# Tuning an antibody Fv against a helix-turn-helix protein

The target is a helix-turn-helix type 11 domain-containing protein from Euryarchaeota.

Target sequence: MGWRRQFETREKRINELRVLLKQKLNSGRDYFIQELVNDTDIPRSTVERYLYEYLNEEVEIYYEGPLKKIRYKGHGN

Starting Fv, with heavy (HC) and light (LC) chains each numbered sequentially: VH: QVQLVQSGAEVKKPGASVKVSCKAFGYTFTESIMHWVRQAPGQGLEWVGWIILDTGATNYAQKFQGRVTMTRDTSISTAYMELSRLRSDDTAVYYCARRYIYDVKDIIWGQGTMVTVSS VL: DIQMTQSPSSVSASVGDRVTIACRASESVRFVLNWYQQRPGKAPQLLIYAASKLGSGVPSRFSGSGSGTDFTLTINSLQPEDFATYYCQQRNRSPYTFGGGTKLEIK

In silico complex, binder last:
């Protein structure tokens, strides 16, 4: 139950984050980190770890004033 | 199990172009990001860029911008790197390296393709 | 670009020795740092990811540590197959630059 359940949860969480971030490409604004936390119910520290560890090729994490924001940077289509 | 097989060695003259292929076997082609890395003889590793195999989105190191084009054909599970306006300091082994999008430790390297540029 | 500096550039050691290799980044790369092993004539292979986590099938005599700018790779009790060149790579920010390499040679 341990590592297999954890691995499956991680994969689903990474995909959920990726899907939400891709959807924002059409919205005209970037996510705040807290919006991702609220929309996914994934703890903030885990969201940040996944962004840096799994999604760092696909996203830019930056500050706009005091706010930490995320931009999906894939643009092949 | 995933394996990457690259095209054979190339000998080119300065000013020419080269297109290296990297064919994936096993599975997960579209659930991957393909990186390209080169290594000049006796030298260290140098990152060239990546392509997201699902979307075709690319990101290139600035020194290659304008000379490199990375593409893929998902129907034959093959990624390509084309480098134009070759010069002698492009002589290197070019590697493709695949990262599975759900597991950062799942990295598989091709065998490398030697590209020699000589006048 | 983030510059990665490895030291030493080469080291001679004997089977059974403990070896430590350093990697320093010109700015913080957080924990997003990989180590690779490259044997002569072969492609690189992942050894350590996320600064300290072992790659698949990597023996426990390998360990990584550090965060931010200063990182180390430690090999406990060297084996004959460990004589290779080792590279660090930051993957925090494109371009994903490598260190210059450390060649580990048999003494």
């Amino acid at each position: 139950m341990g590592w297999r359940r954890q691995f499956e949860t991680r994969e689903k969480r990474i995909n959920e984050l990726r899907v939400l971030l891709k959807q924002k490409l059409n919205s005209g604004r970037d996510y705040f980190i807290q919006e991702l936390v609220n929309d996914t119910d994934i703890p903030r520290s885990t969201v940040e770890r996944y962004l840096y560890e799994y999604l760092n090729e696909e996203v830019e994490i930056y500050y706009e004033g005091p706010l930490k924001k995320i931009r999906y940077k894939g643009h092949g289509n | 199990q995933v394996q990457l097989v690259q095209s054979g060695a190339e000998v080119k003259k300065p000013g020419a172009s080269v297109k290296v292929s990297c064919k994936a076997f096993g599975y997960t082609f579209t659930e991957s990001i393909m990186h390209w890395v080169r290594q000049a003889p006796g030298q260290g590793l140098e990152w060239v860029g990546w392509i997201i195999l699902d979307t075709g989105a690319t990101n290139y190191a600035q020194k290659f911008q304008g000379r490199v084009t990375m593409t893929r054909d998902t129907s034959i599970s093959t990624a390509y790197m084309e480098l134009s306006r070759l010069r002698s300091d492009d002589t290197a082994v070019y590697y493709c390296a695949r990262r599975y999008i759900y597991d950062v430790k799942d990295i598989i390297w091709g065998q490398g393709t030697m590209v020699t540029v000589s006048s | 670009d983030i510059q990665m500096t490895q030291s030493p550039s080469s080291v001679s050691a004997s089977v059974g020795d403990r070896v430590t290799i350093a990697c320093r980044a010109s700015e913080s790369v957080r924990f997003v740092l990989n180590w690779y092993q490259q044997r002569p004539g072969k492609a690189p292979q992942l050894l350590i990811y996320a600064a300290s986590k072992l790659g698949s099938g990597v023996p426990s005599r390998f360990s990584g540590s550090g965060s931010g700018t200063d990182f180390t790779l430690t090999i406990n009790s060297l084996q004959p197959e460990d004589f290779a060149t080792y590279y660090c790579q930051q993957r925090n920010r494109s371009p994903y630059t490598f260190g210059g390499g450390t060649k580990l040679e048999i003494k």

No experiment stands behind these structures or binding outcomes; all are computed predictions.

## HC Y102R

Problem: What happens when arginine replaces a CDR-H3 tyrosine?

Solution: HC Y102R is predicted to diminish binding. The tyrosine lies against Glu11, Ile14 and Asn15 on a target helix and hydrogen-bonds to Asn15. The mutant cannot be placed reliably, so the arginine's contacts are unknown. The starting Fv remains the working design.

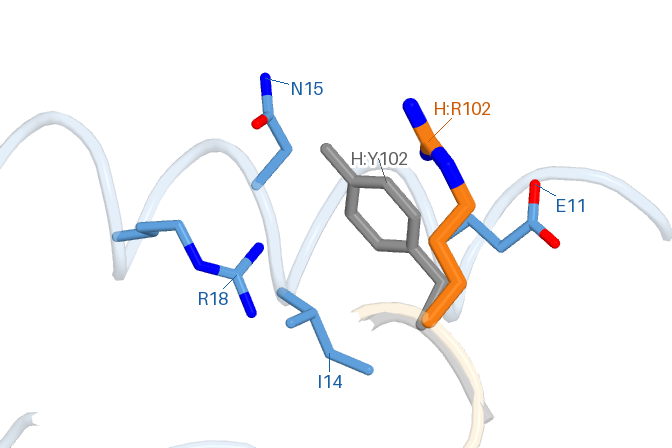
HC Y102R, with the old side chain gray, the new one orange, and target Glu11, Ile14, Asn15 and Arg18 blue. The close-ups each come from a single predicted structure, whose polar contacts are dashed; the text counts only contacts that most of the models share.

## HC A57Q

Problem: How does glutamine fare in place of a small CDR-H2 alanine?

Solution: HC A57Q scores far below the working design. The alanine only grazes the target loop at Gly74, His75 and Gly76. Glutamine is longer and polar, but its model is too uncertain to explain the drop.

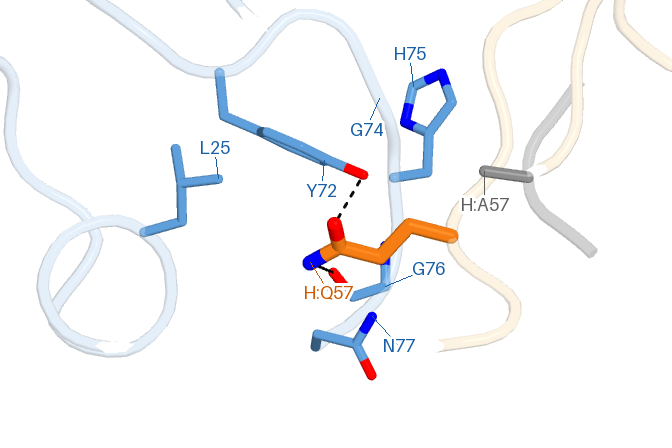
HC A57Q beside target Tyr72, Gly74, His75 and Gly76.

## HC V104L

Problem: What does one more carbon do at this CDR-H3 position?

Solution: HC V104L is predicted to boost binding. Both side chains rest on target Glu53 and Tyr54, and leucine may fill the space more fully. Elsewhere, HC Asp54 gains a salt bridge to target Arg18, HC Thr55 and LC Asn92 gain hydrogen bonds, and HC Ile33 leaves target Glu58. This mutant becomes the working design.

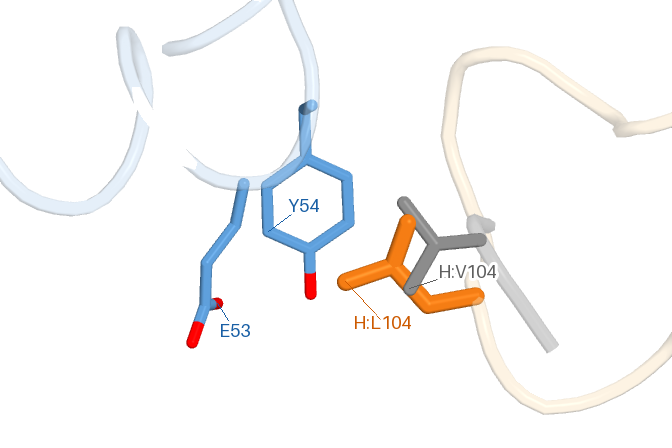
HC V104L with target Glu53 and Tyr54.

## HC D54S and LC R30N/K53N

Problem: What if charged residues in CDR-H2, CDR-L1 and CDR-L2 all turn neutral?

Solution: With HC D54S and LC R30N/K53N, predicted affinity is far lower. Serine cannot keep HC Asp54's salt bridge to target Arg18. LC Arg30 lies on target Tyr52, though near the like-charged Lys68, while LC Lys53 only skims target Glu53. With no dependable model of the mutant, no single swap can be blamed.

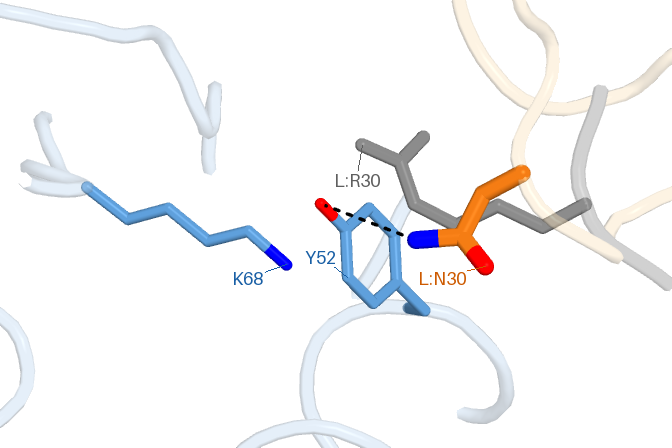
LC R30N near target Tyr52 and Lys68.

## HC A57R and LC F31L/S94D

Problem: How do new charges in CDR-H2 and CDR-L3 combine with losing a CDR-L1 ring?

Solution: HC A57R with LC F31L/S94D scores above the working design, and all three swaps are carried forward. Where alanine merely rests on the target loop, HC Arg57 hydrogen-bonds to the backbone of Lys73 and Gly74 and lies against His75. LC Asp94 forms a salt bridge with target Lys73, which serine hardly reaches. LC Leu31 gives up phenylalanine's contact with target Glu53.

Nearby, HC Thr58 gains a backbone hydrogen bond with target His75 and LC Tyr96 bonds to target Asn56 and Lys73, while HC Thr55 loses its bond. A closer grip on the loop plausibly explains the gain, although no swap is tested alone.

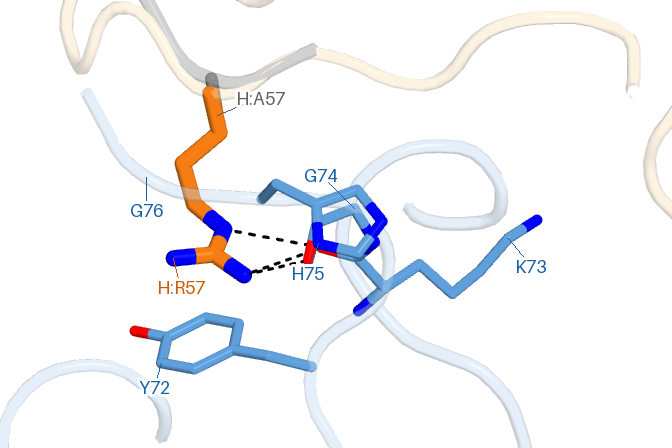
HC A57R with the target stretch from Tyr72 to Gly76.

## LC V32L

Problem: Does it matter whether CDR-L1 carries valine or leucine here?

Solution: LC V32L is predicted to bind better and joins the working design. Valine only brushes target Tyr52 and Glu53, whereas leucine settles against Glu53. The extra reach probably closes a gap, since even glutamate offers nonpolar carbons to lean on.

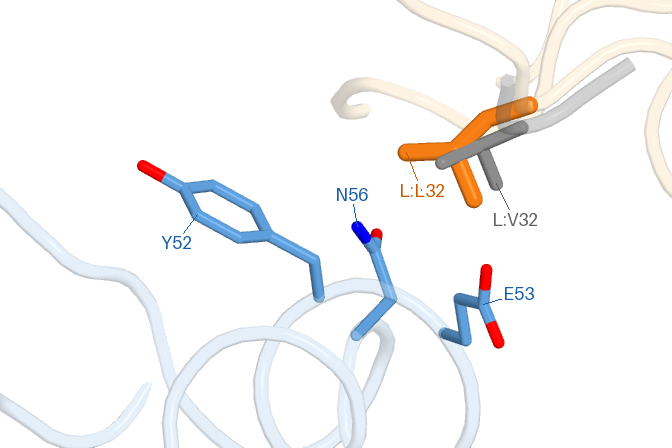
LC V32L beside target Tyr52, Glu53 and Asn56.

## HC W50R/R57T and LC R91K

Problem: What follows from moving a positive charge within CDR-H2 and shortening a basic CDR-L3 side chain?

Solution: HC W50R/R57T with LC R91K is predicted to bind far worse. HC Trp50 lies against target Glu57 and Lys73; arginine still meets Glu57 but brings a like charge to Lys73. HC Thr57 loses arginine's hold on the target loop. LC Lys91 keeps the salt bridge to target Glu57 but drops the bond to the Glu53 backbone. Each change could contribute.

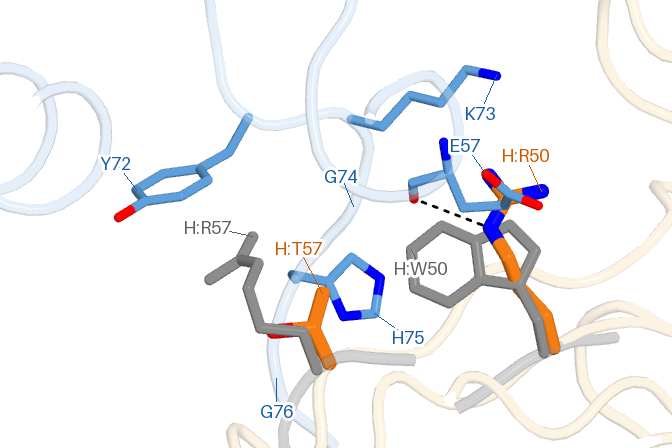
HC W50R/R57T with target Glu57 and Tyr72 through Gly76.

## HC D103L/L104Y and LC D94P

Problem: What comes of a bulkier CDR-H3 together with proline in CDR-L3?

Solution: Predicted affinity is much lower for HC D103L/L104Y with LC D94P. HC Asp103 scarcely meets target Tyr54, but HC Leu104 sits against it, and proline cannot replace LC Asp94's salt bridge to target Lys73. Crowding or lost charge pairing may be responsible, though the mutant's placement is uncertain.

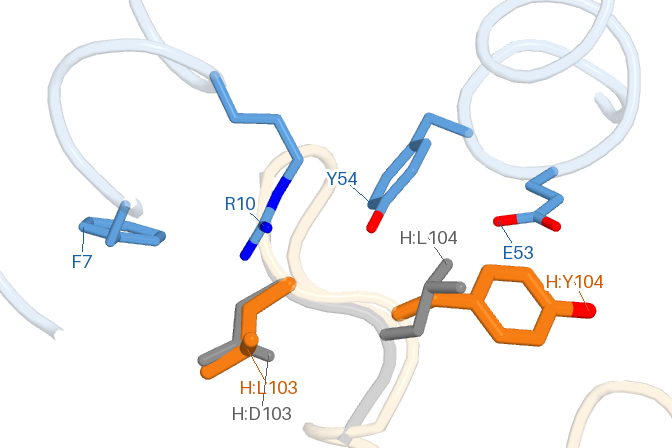
HC D103L/L104Y near target Phe7, Arg10, Glu53 and Tyr54.

## HC I52V

Problem: How does CDR-H2 respond to losing one carbon?

Solution: HC I52V scores about level with the working design, which keeps isoleucine. Valine still touches target Glu58, so the extra carbon seems dispensable.

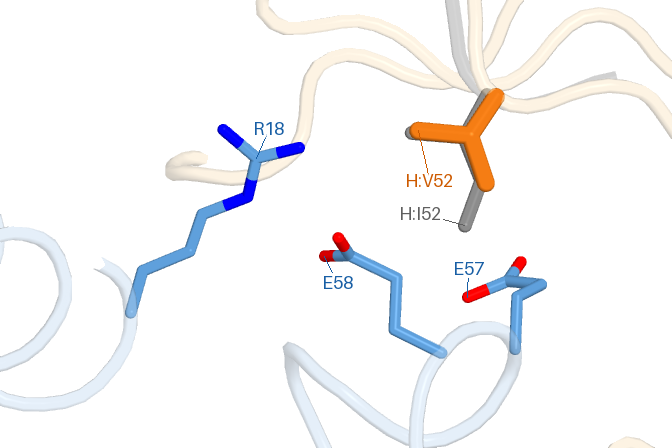
HC I52V with target Arg18, Glu57 and Glu58.

## LC R91F

Problem: What if an aromatic ring replaces this CDR-L3 arginine?

Solution: LC R91F is predicted to diminish binding sharply. The arginine side chain forms a salt bridge with target Glu57 and hydrogen-bonds to the Glu53 backbone. Phenylalanine can do neither, which is the likely cause, although no trustworthy complex emerges.

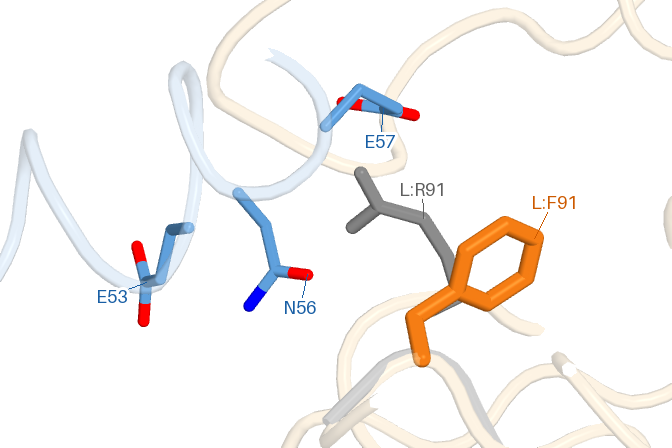
LC R91F overlaid on the working design's pose, with target Glu53, Asn56 and Glu57.

## HC R99N/Y100D and LC R91K

Problem: How does a more negative CDR-H3 fare alongside lysine in CDR-L3?

Solution: HC R99N/Y100D with LC R91K scores far below the working design. HC Arg99 pairs with target Glu57 and bonds to the Tyr54 backbone; asparagine lacks its charge and reach. Aspartate replacing HC Tyr100 might also repel nearby target Glu11. These remain inferences, because the swaps come together and the mutant's position is unresolved.

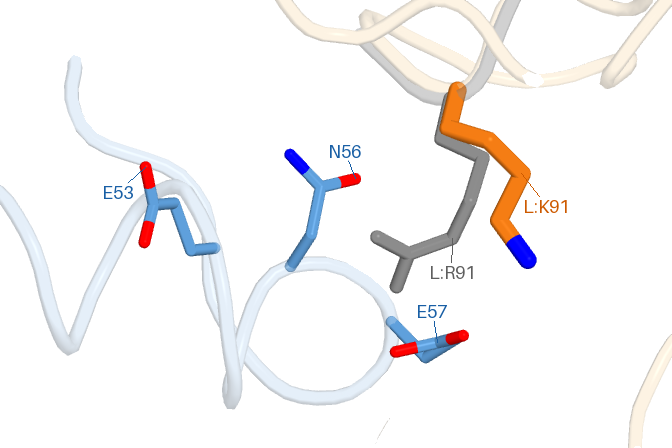
LC R91K superimposed on the working design's pose, with target Glu53, Asn56 and Glu57.

## HC Y102R in a new background

Problem: How does this CDR-H3 swap behave now that the working design has changed?

Solution: HC Y102R is predicted to bind far worse. Arginine reproduces tyrosine's contacts with target Glu11, Ile14 and Asn15, so these do not explain the result. Its charge may sit poorly near target Arg18. Farther off, HC Arg57 leaves target Gly76 and LC Arg91 loses its bond to target Glu53.

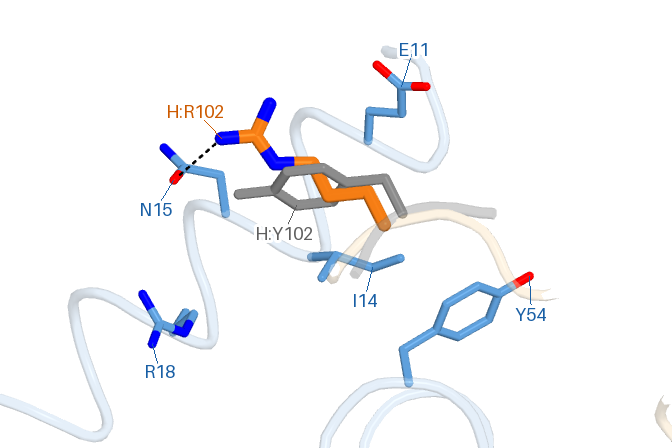
HC Y102R among target Glu11, Ile14, Asn15, Arg18 and Tyr54.

## HC R57A/L104S and LC D94S

Problem: What if two positions revert to their starting residues while CDR-H3 takes a serine?

Solution: HC R57A/L104S with LC D94S has far lower predicted affinity. The reversions remove side chains that hold the target loop around Lys73, and small, polar serine is unlikely to cover target Glu53 and Tyr54 as leucine does. The model is unreliable, and the losses cannot be separated.

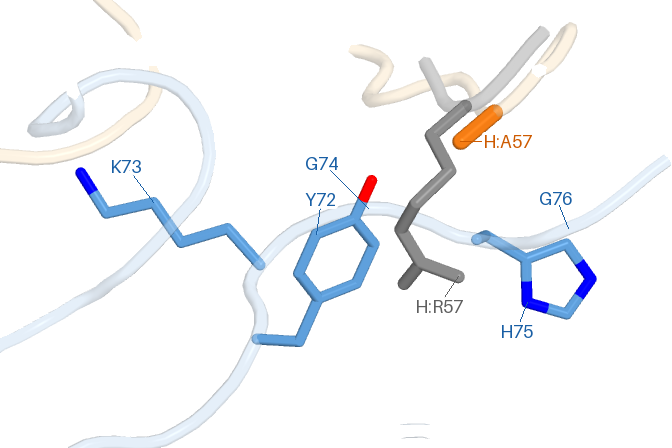
HC R57A beside target Tyr72 through Gly76.

## HC I33L

Problem: What does shifting a side-chain branch do in CDR-H1?

Solution: HC I33L scores below the working design. Both isomers touch target Glu57, but HC His35 loses its contact and hydrogen bond with that residue, and LC Asp94 loses its salt bridge. Leucine's shape may unsettle this cluster, outweighing a new bond from HC Tyr100 to target Glu11.

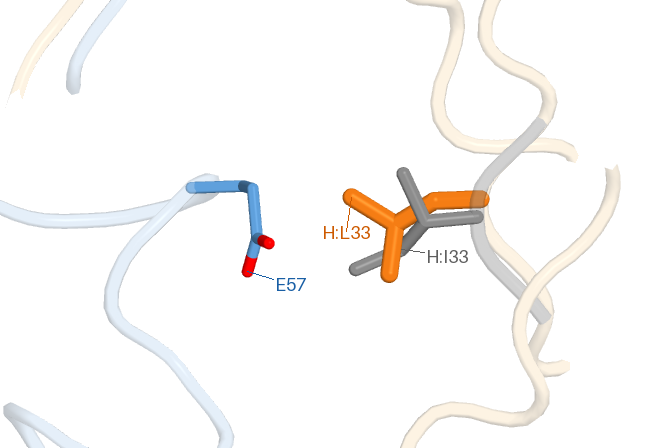
HC I33L with target Glu57.

## HC Y102T

Problem: How does threonine compare with the CDR-H3 tyrosine?

Solution: HC Y102T leaves predicted binding about unchanged, and tyrosine stays. Threonine touches target Glu11 and Ile14 but loses Asn15, while HC Tyr100 gains a possibly compensating bond to Glu11. The ring thus seems optional, suggesting that arginine's trouble here comes from its own charge or length.

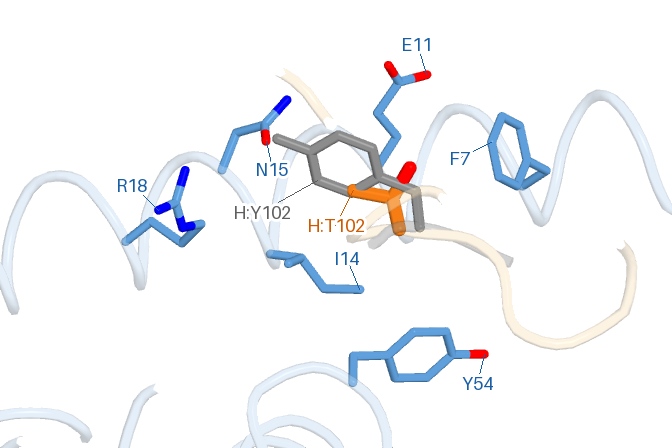
HC Y102T near target Glu11, Ile14, Asn15 and Arg18.

## HC I52P/G56H/T58S

Problem: What happens when CDR-H2 takes proline, histidine and serine at once?

Solution: HC I52P/G56H/T58S is predicted to diminish binding. HC His56 and Ser58 gain hydrogen bonds to target Asn77, but proline largely withdraws from target Glu58, HC Trp50 leaves target Lys73, and HC Arg57 leaves target Gly76. Bonds to a potentially mobile chain end may not repay the lost packing.

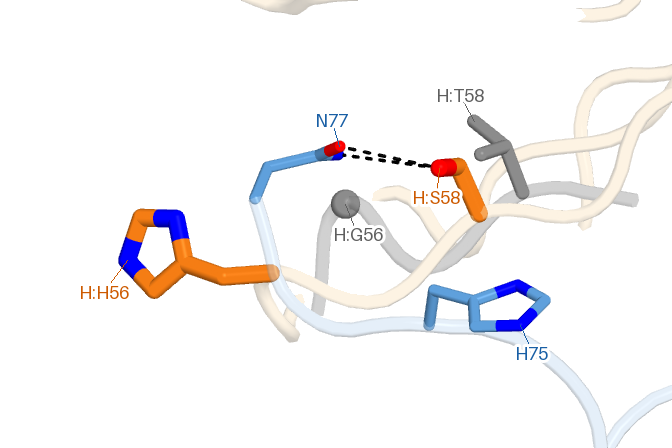
HC G56H/T58S with target His75 and Asn77.

## HC I101A

Problem: What does trimming a CDR-H3 isoleucine to alanine do?

Solution: Predicted affinity is lower with HC I101A. Isoleucine leans on target Arg18, whereas alanine only grazes target Tyr54. Nonpolar cover for the long arginine side chain is probably what goes missing.

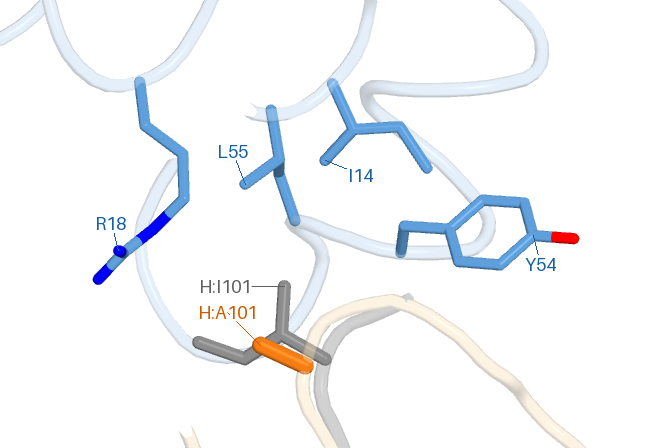
HC I101A among target Ile14, Arg18, Tyr54 and Leu55.

## LC N92Y

Problem: How does tyrosine fare in place of a CDR-L3 asparagine?

Solution: LC N92Y is predicted to bind worse. The backbone bond to target Asn56 survives and the ring adds contact with target Tyr52, but neighbouring LC Arg91 loses its bond to target Glu53. The added bulk may disturb that arginine.

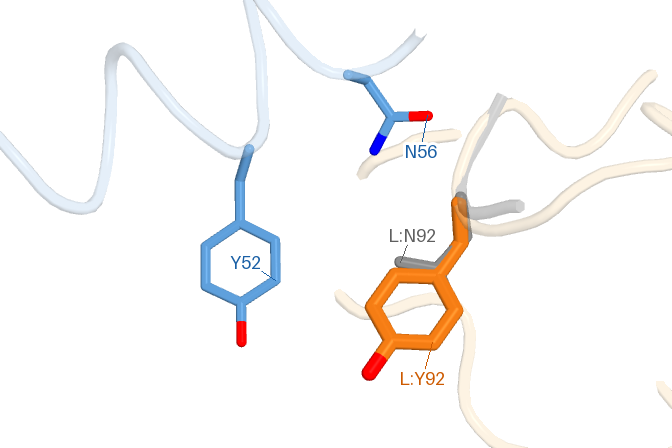
LC N92Y beside target Tyr52 and Asn56.

## What this target wants

The best design carries HC A57R/V104L and LC F31L/V32L/S94D, and is predicted to bind far better than the starting Fv.

Final sequence: VH: QVQLVQSGAEVKKPGASVKVSCKAFGYTFTESIMHWVRQAPGQGLEWVGWIILDTGRTNYAQKFQGRVTMTRDTSISTAYMELSRLRSDDTAVYYCARRYIYDLKDIIWGQGTMVTVSS VL: DIQMTQSPSSVSASVGDRVTIACRASESVRLLLNWYQQRPGKAPQLLIYAASKLGSGVPSRFSGSGSGTDFTLTINSLQPEDFATYYCQQRNRDPYTFGGGTKLEIK

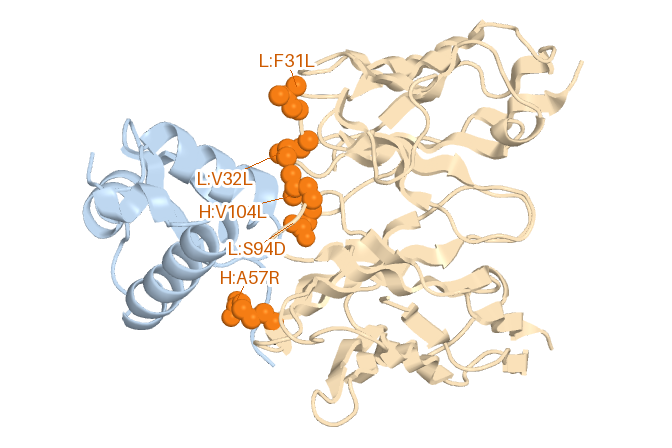
The final complex, with the target pale blue, the binder pale orange and side chains that differ from the start as orange spheres.

The predictions favor surrounding target Glu57 with positive charge from HC Arg99 and LC Arg91, a hydrogen bond from HC His35, and packing from HC Ile33, HC Trp50 and LC Tyr96. At the target loop around Lys73, they favor a long hydrogen-bond donor, HC Arg57, together with an acid, LC Asp94. Another acid, HC Asp54, meets target Arg18 and Lys22.

Against the target helices, the models prefer aliphatic side chains with enough reach: HC Leu104 and LC Leu32 at Glu53, and HC Ile101 at Arg18. HC position 52 accepts isoleucine or valine, and HC position 102 accepts tyrosine or threonine.

The predictions argue against arginine at HC 102, glutamine at HC 57, leucine at HC 33 and the removal of salt-bridge partners. They also disfavor adding contacts at the rim when established ones are lost in exchange.